# Side-chain swaps in a minibinder against a DUF6265 protein

A phenylalanine set in a loop, between a glutamate and a proline, was the most distinctive residue of this site on a bacterial DUF6265 domain-containing protein. The surrounding strands and loops mixed nonpolar and charged side chains.

Target sequence: MCFKFALFASILIMANNSLADNTIQDLQWLQGCWQPVGAETGSEEHWLTPAGGSMLGVGRTVRKSKTIAWEFMRIQENGDSLVFTAIPSGKPEASFQLLSLNKQRVVFENPRPEFPQRVIYQLNADGSLLGRIEGQMKDQEKGIDFPMQRISCNQQ

Starting binder, 66 residues with three helices: MIKLSDISYEDAVELLKEMVEYIKEHGVLPSAELILGYAIISKYDQEGIPDEEFEELVDEFLELSR

This is the structural model for those sequences.
Amino acid sequence: MCFKFALFASILIMANNSLADNTIQDLQWLQGCWQPVGAETGSEEHWLTPAGGSMLGVGRTVRKSKTIAWEFMRIQENGDSLVFTAIPSGKPEASFQLLSLNKQRVVFENPRPEFPQRVIYQLNADGSLLGRIEGQMKDQEKGIDFPMQRISCNQQ
Amino acid sequence: MIKLSDISYEDAVELLKEMVEYIKEHGVLPSAELILGYAIISKYDQEGIPDEEFEELVDEFLELSR
């Protein structure tokens, strides 16, 4: 009688401690509309609110008054982790697995030999967003920063 | 610990050249490299430097990667 009760209590405690919680809600700070600093008007990155285990995003690059590129992006829950996927201008997807996540910074990685291996988003204390790609290039760690400012999603 | 550094303009030009050559040889560029190409164009075009070599590479890259 006593042995069975002790076993149940131990199982419940272990089950509660084994659950990692990397959910899409941990990326709420990414939602909204962002313009890269110094970018031509119309170059923007937009992220929908977290819902259904995902966040959907779009990016547009405007150069010399023309759209030269667009990207569809998705961050999706996969088990107890997250996957970042990008579809650049309708070309086949590229996917990056969650490497690390804290309150205001997320890192996704694809450990392939080709640069970039990491995609990074960080919300700064002043409310600006840093997008970054980085990784190994010719035996050196290198990166490209894209500082962004929040903008209205309803431009008037 | 190796310090992380930004991609230099020289690196960006060389990467675009390599991507153009790759597309010419294989007819396609893997999507991760395509994202890098767009990132390079966006970043260094914002610097506002009129460089004929860079402009020519960007035009060729965009044409070939359509």

A script chose the swaps, and each step applied them to the running best. All structures and binding effects here were computed, and would need experiments to confirm them.

## Step 1: E55S+L62I

The predicted effect of E55S+L62I on binding was unfavorable. In binder helix 3, E55 had formed salt bridges with target R63 and K64, while L62 had rested on target I68. The variant could not be placed reliably, and either the lost charge or the reshaped nonpolar side chain may have been responsible.

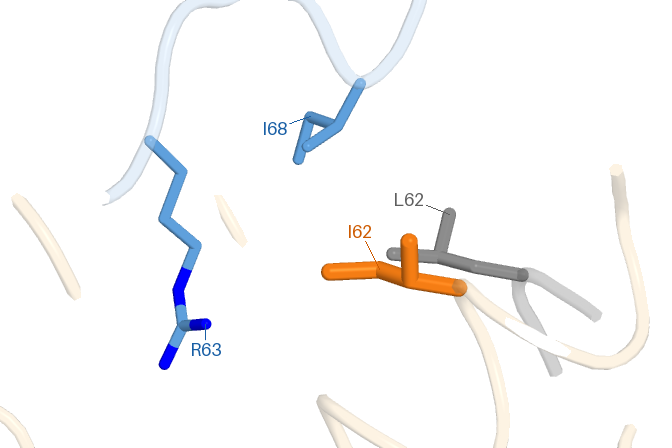
L62I beside target R63 and I68, with the old side chain gray, the new one orange and target residues blue. Dashes in these pictures mark polar contacts in a single prediction; some don't hold up in repeat predictions, and the text doesn't count them.

## Step 2: L62P+R66N

Against the running best, L62P+R66N was computed to be far worse. Binder L62 had touched target I68, and the backbone of the terminal R66 had hydrogen-bonded to target K91. No dependable pose emerged, possibly because proline disrupted the end of helix 3.

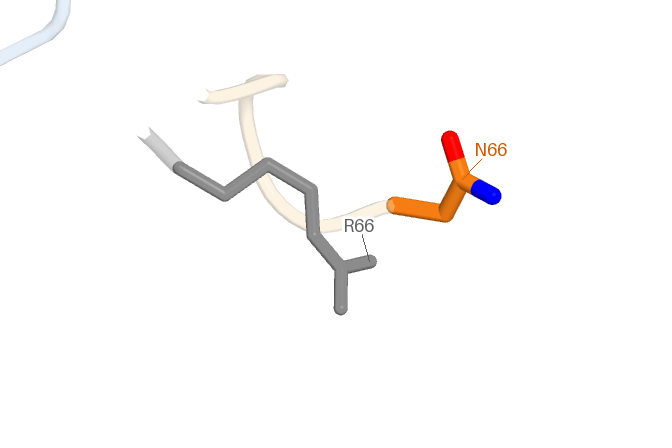
R66N, overlaid on the earlier pose, with no target residue near enough to draw.

## Step 3: Q46L

Per the model, Q46L probably left recognition of the target intact. Leucine lay against target G38 and A39 just as glutamine had, suggesting that this loop position did not need an amide. The starting design remained the running best.

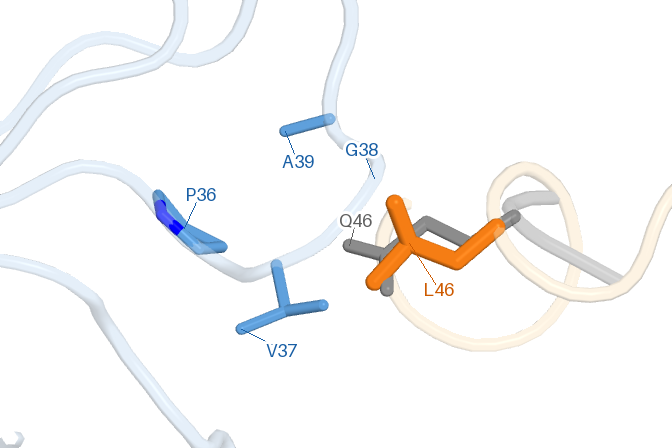
Q46L near target P36, V37, G38 and A39.

## Step 4: L4N

The L4N variant was predicted to be better able to bind the target, and became the running best. In the binder's opening loop, leucine had leaned on target R132, E134 and E141, all charged. Asparagine kept the contact with E141 and hydrogen-bonded to E134, so a polar amide probably suited this patch better.

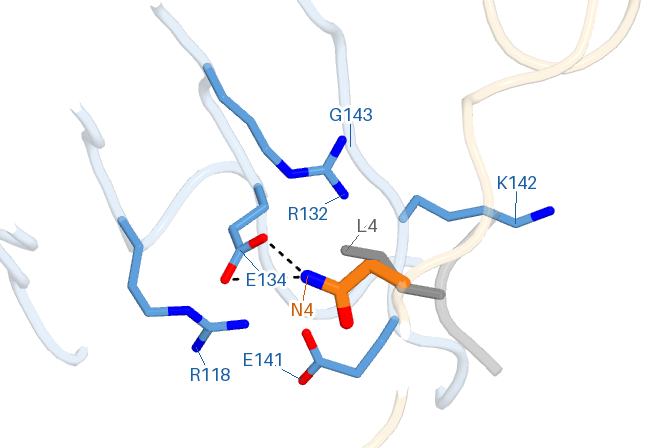
L4N among target R132, E134 and E141.

## Step 5: D11E+A32S

For D11E+A32S, the computed effect on binding was unfavorable. In helix 1, E11 kept the salt bridge to target K142 but lost aspartate's contact with target M137. In helix 2, serine only grazed the target, as alanine had. Binder E33 also lost its salt bridge to target R112, though neither swap could be singled out.

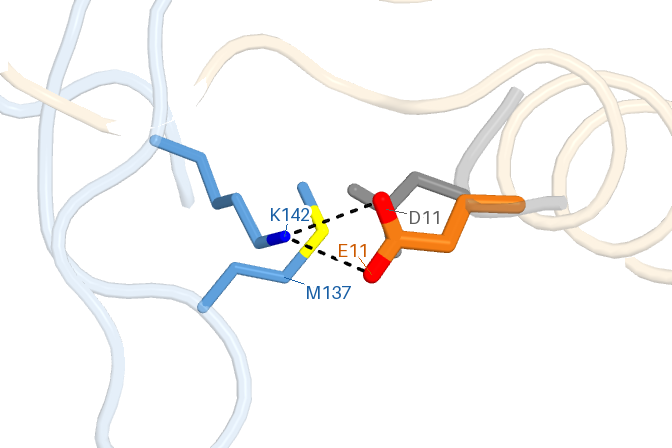
D11E beside target M137 and K142.

## Step 6: E33P+Y38F

Compared with the running best, E33P+Y38F was modelled as worse. Proline removed the salt bridge to target R112 and may have strained helix 2. Further along that helix, F38 still met target A69 but lacked the hydroxyl that had bonded to target S89.

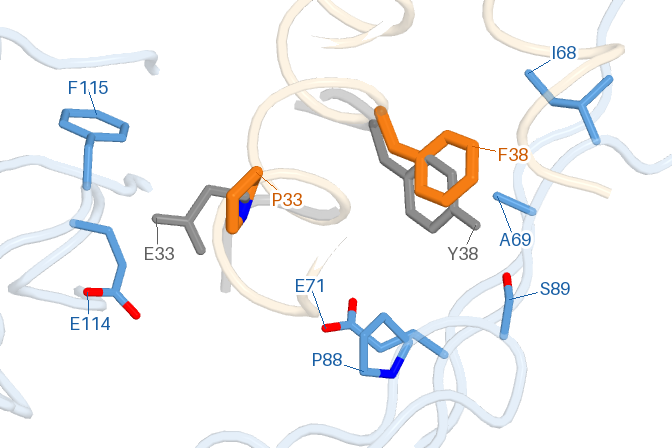
Y38F and E33P with target A69, S89, E114 and F115.

## Step 7: N4L+E33L

Per the model, N4L+E33L probably impaired recognition severely. Restoring L4 gave up the hydrogen bond to target E134, while L33 lost the salt bridge to target R112 and only brushed target F115. Step 4 had already favored asparagine over leucine, so the reversal likely explained part of the drop.

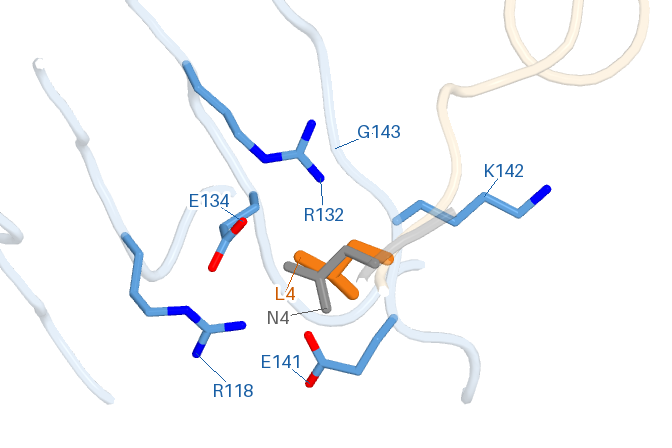
N4L near target R132, E134 and E141.

## Step 8: E14Q+L34M

The E14Q+L34M variant was expected to be less able to bind. In helix 1, E14 had paired with target K138, whereas glutamine found no lasting partner. In helix 2, methionine kept leucine's contacts with target P88 and K91. The lost charge was the more visible explanation, although it was not tested alone.

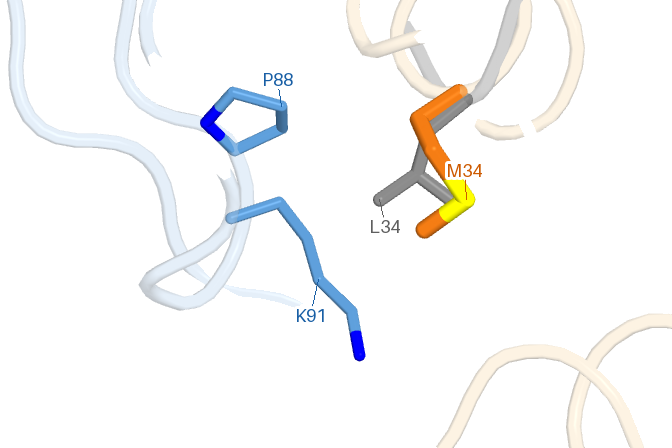
L34M beside target P88 and K91.

## Step 9: S31M+D59K

The modelled effect of S31M+D59K was strongly unfavorable, and the binder's placement became uncertain. In helix 2, S31 had nestled against target P88 and bonded to the backbone of target P92, a role for which methionine seemed too bulky and nonpolar. In helix 3, D59 had paired with target R63, which lysine could repel.

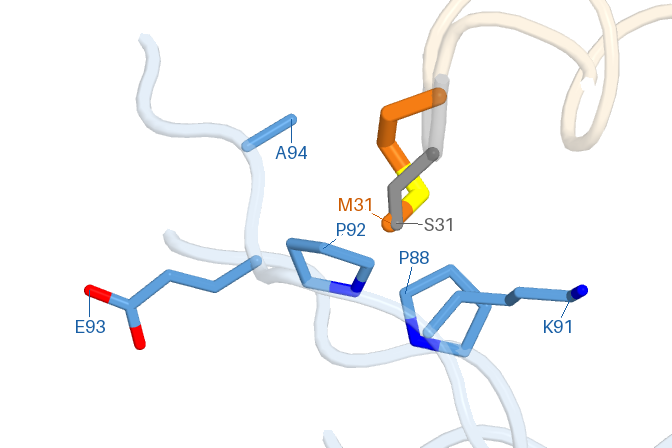
S31M near target P88, K91 and P92.

## Step 10: I41D

Set against the running best, I41D was predicted to be far worse, with no trustworthy pose. Isoleucine had only skimmed target R63 and I68, so its contacts did not explain the loss. A charge here may have disturbed how helix 2 packed within the binder.

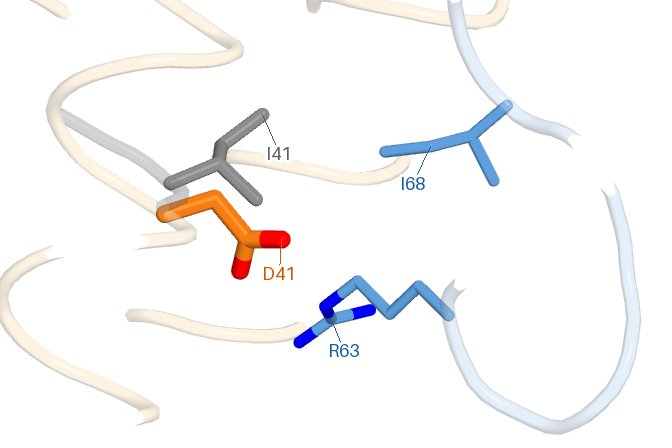
I41D, overlaid on the earlier pose, near target R63 and I68.

## Step 11: S31I+V58D

According to the model, S31I+V58D probably weakened recognition greatly, and the complex had no reliable arrangement. Like methionine earlier, isoleucine lacked serine's hydroxyl for the backbone of target P92. Binder V58 had hardly reached target R63, so any harm from aspartate may have arisen in the packing of helix 3.

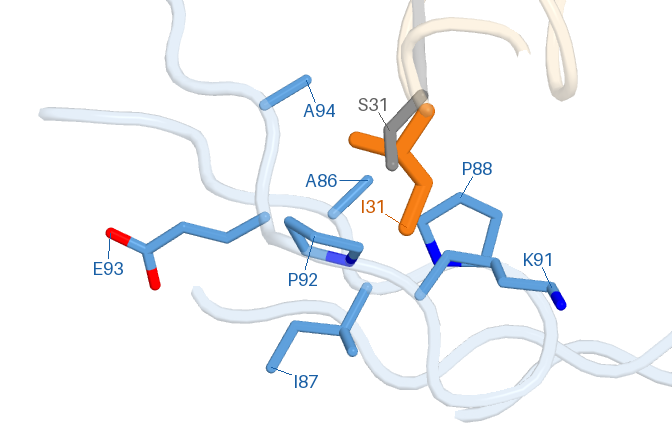
S31I, overlaid on the earlier pose, near target P88, P92 and A94.

## Step 12: D45Q

The D45Q variant was predicted to be about as able to bind as the running best, and was not kept. This binder loop residue lost its salt bridge to target R63 but still lay against it. The charge seemed dispensable, or was offset by new contacts such as binder A32 with target R112.

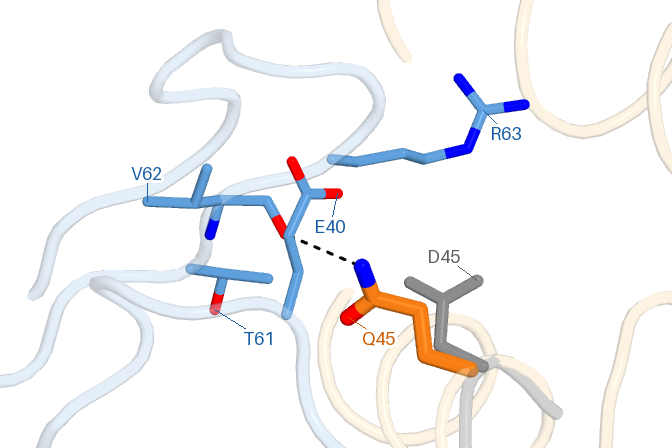
D45Q beside target T61, V62 and R63.

## Step 13: Y38F+I41E

For Y38F+I41E, the predicted effect was very unfavorable, and no pose could be trusted. Phenylalanine lacked the hydroxyl for target S89, and glutamate put an acid at binder position 41 again. Together with step 10, this suggested that helix 2 needed a nonpolar residue there.

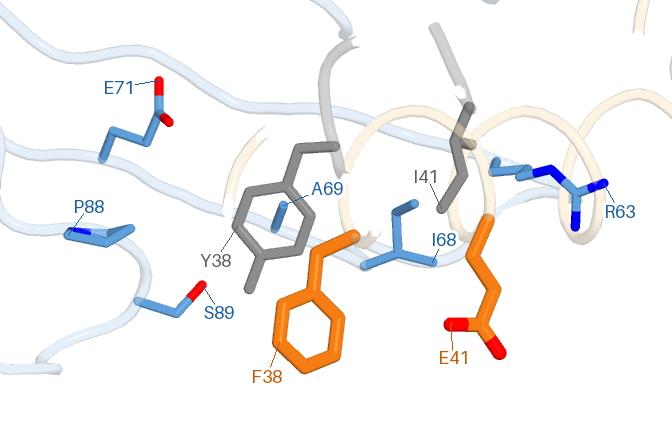
Y38F and I41E, overlaid on the earlier pose, with target R63, I68, A69 and S89.

## Step 14: Y38A+A39G

Relative to the running best, Y38A+A39G was computed to be far worse. Binder A38 scarcely reached target A69 and made no bond to target S89, while G39 kept little of alanine's contact with target F146. Both swaps removed packing surface, and glycine may also have loosened helix 2.

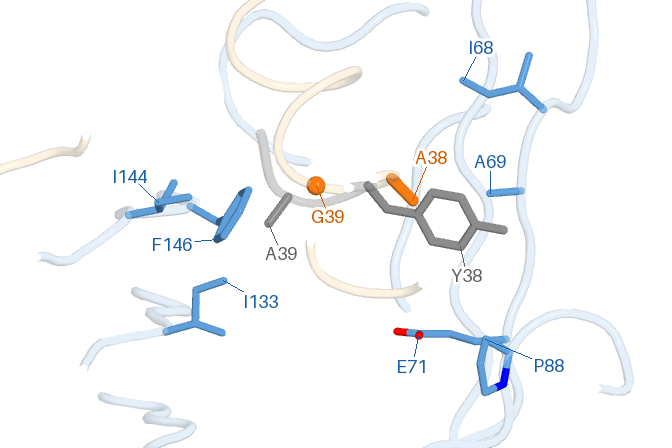
Y38A and A39G near target A69, I144 and F146.

## Step 15: N4I+L36I

Per the model, N4I+L36I probably impaired recognition. Binder I4 touched target E141 and K142 but lost the hydrogen bond to target E134, consistent with a polar preference there. In helix 2, I36 kept leucine's contacts with target F115 and P116 and added target I133. Elsewhere, binder Y38 lost its bond to target S89.

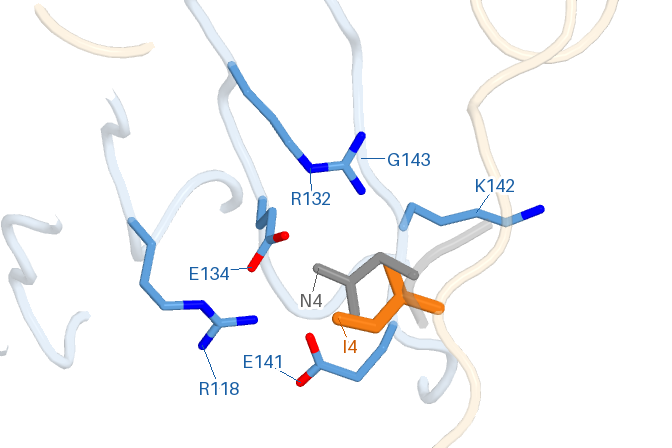
N4I among target E134, E141 and K142.

## Step 16: D11E+K43N

The D11E+K43N variant was expected to be better able to bind, and both swaps were carried forward. Binder E11 kept the salt bridge to target K142 but no longer touched target M137. In helix 2, N43 traded lysine's contact with target I144 for a hydrogen bond to the backbone of target D145.

The pose shifted, bringing binder N4 into backbone pairing with D145 and ending the close approach of binder D6 to that like charge. This rearrangement may have helped, despite the loss of the salt bridge from D6 to target R132. Neither swap was tested alone.

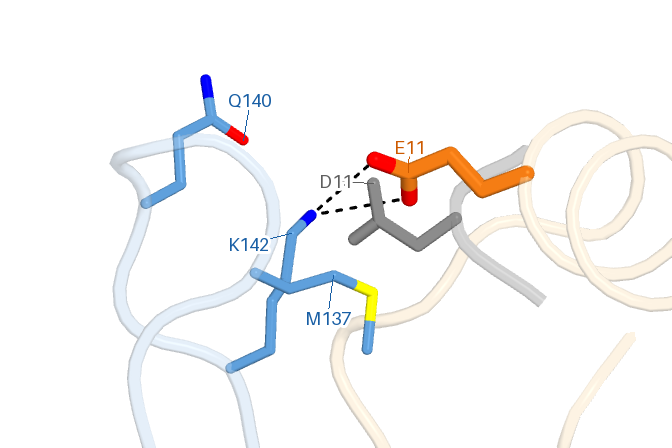
D11E near target M137, Q140 and K142.

## Step 17: K3R+E55Q

The computed effect of K3R+E55Q on binding was unfavorable. Neither residue at binder loop position 3 held a steady contact. At position 55, salt bridges to target R63 and K64 became neutral hydrogen bonds. As in step 1, this basic pair appeared to prefer an acid.

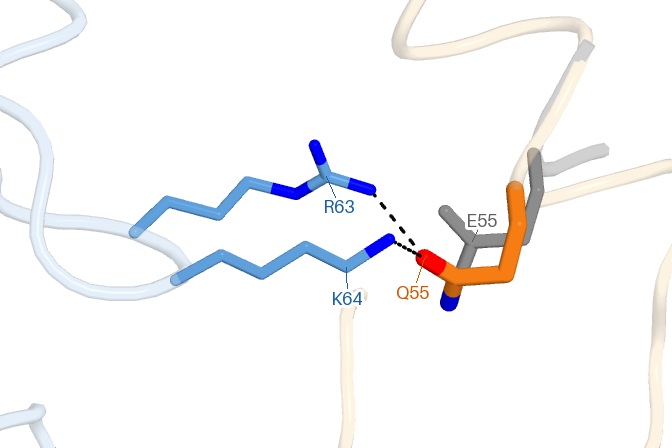
E55Q beside target R63 and K64.

## Step 18: S65W

Against the running best, S65W was modelled as worse. At the end of helix 3, serine had only grazed target K91, whereas tryptophan pressed on target S89 and K91. However, the backbone of binder R66 lost its bond to K91, and binder I7 left target M137, so the added bulk may have displaced more useful contacts.

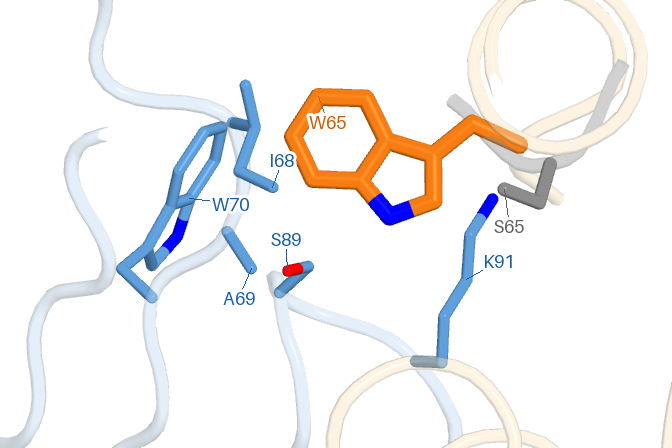
S65W near target W70, S89 and K91.

## Step 19: L15I+L36F

Per the model, L15I+L36F probably enhanced recognition, and the pair was kept. In helix 1, I15 preserved leucine's contact with target M137. Binder F36 retained target F115 and M137 and also reached target I144. The aromatic ring plausibly filled this nonpolar patch more fully, although its contribution was not separated from that of L15I.

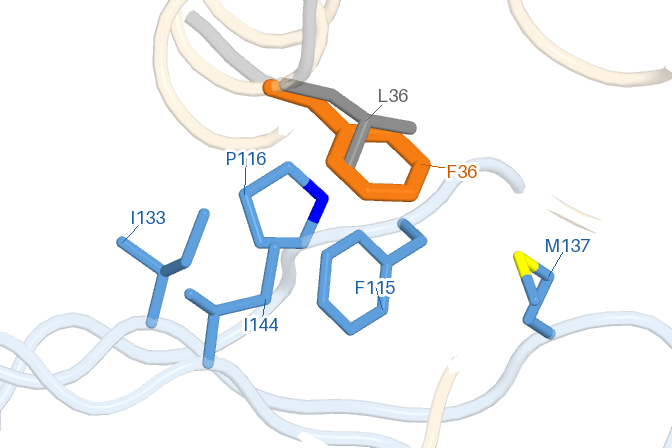
L36F among target F115, M137 and I144.

## The final design

The overall best carried L4N+D11E+L15I+L36F+K43N. It was predicted to bind far better than the start, with a confidently modelled interface.

Final sequence: MIKNSDISYEEAVEILKEMVEYIKEHGVLPSAELIFGYAIISNYDQEGIPDEEFEELVDEFLELSR

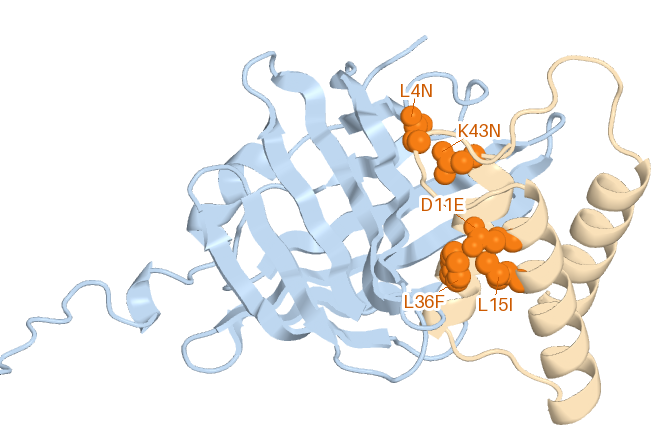
The final complex, with the target pale blue, the binder pale orange and side chains changed from the start as orange spheres.

## What this target wanted from a binder

The predictions favored an interface built around binder helix 2. Aromatic F36 met target F115, M137 and I144, nonpolar L34 and I35 covered target P88, and A39 sat against target F146. Small, polar S31 bonded to the backbone of target P92, and the hydroxyl of Y38 reached target S89.

Around this core, the favored design set acids opposite the target's bases: binder E11 at target K142, E14 and E18 at target K138, E33 at target R112, and E55 at target R63 and K64. Asparagine was preferred over nonpolar residues at binder position 4. Binder N43 arrived with a predicted gain but showed no steady contact in the final model.

The predictions went against acids at binder position 41 and tryptophan at 65. On the weaker evidence of paired swaps, they also favored avoiding bulk at 31, loss of tyrosine at 38, proline or glycine in the helices, and removal of the acids at 14, 33, 55 and 59.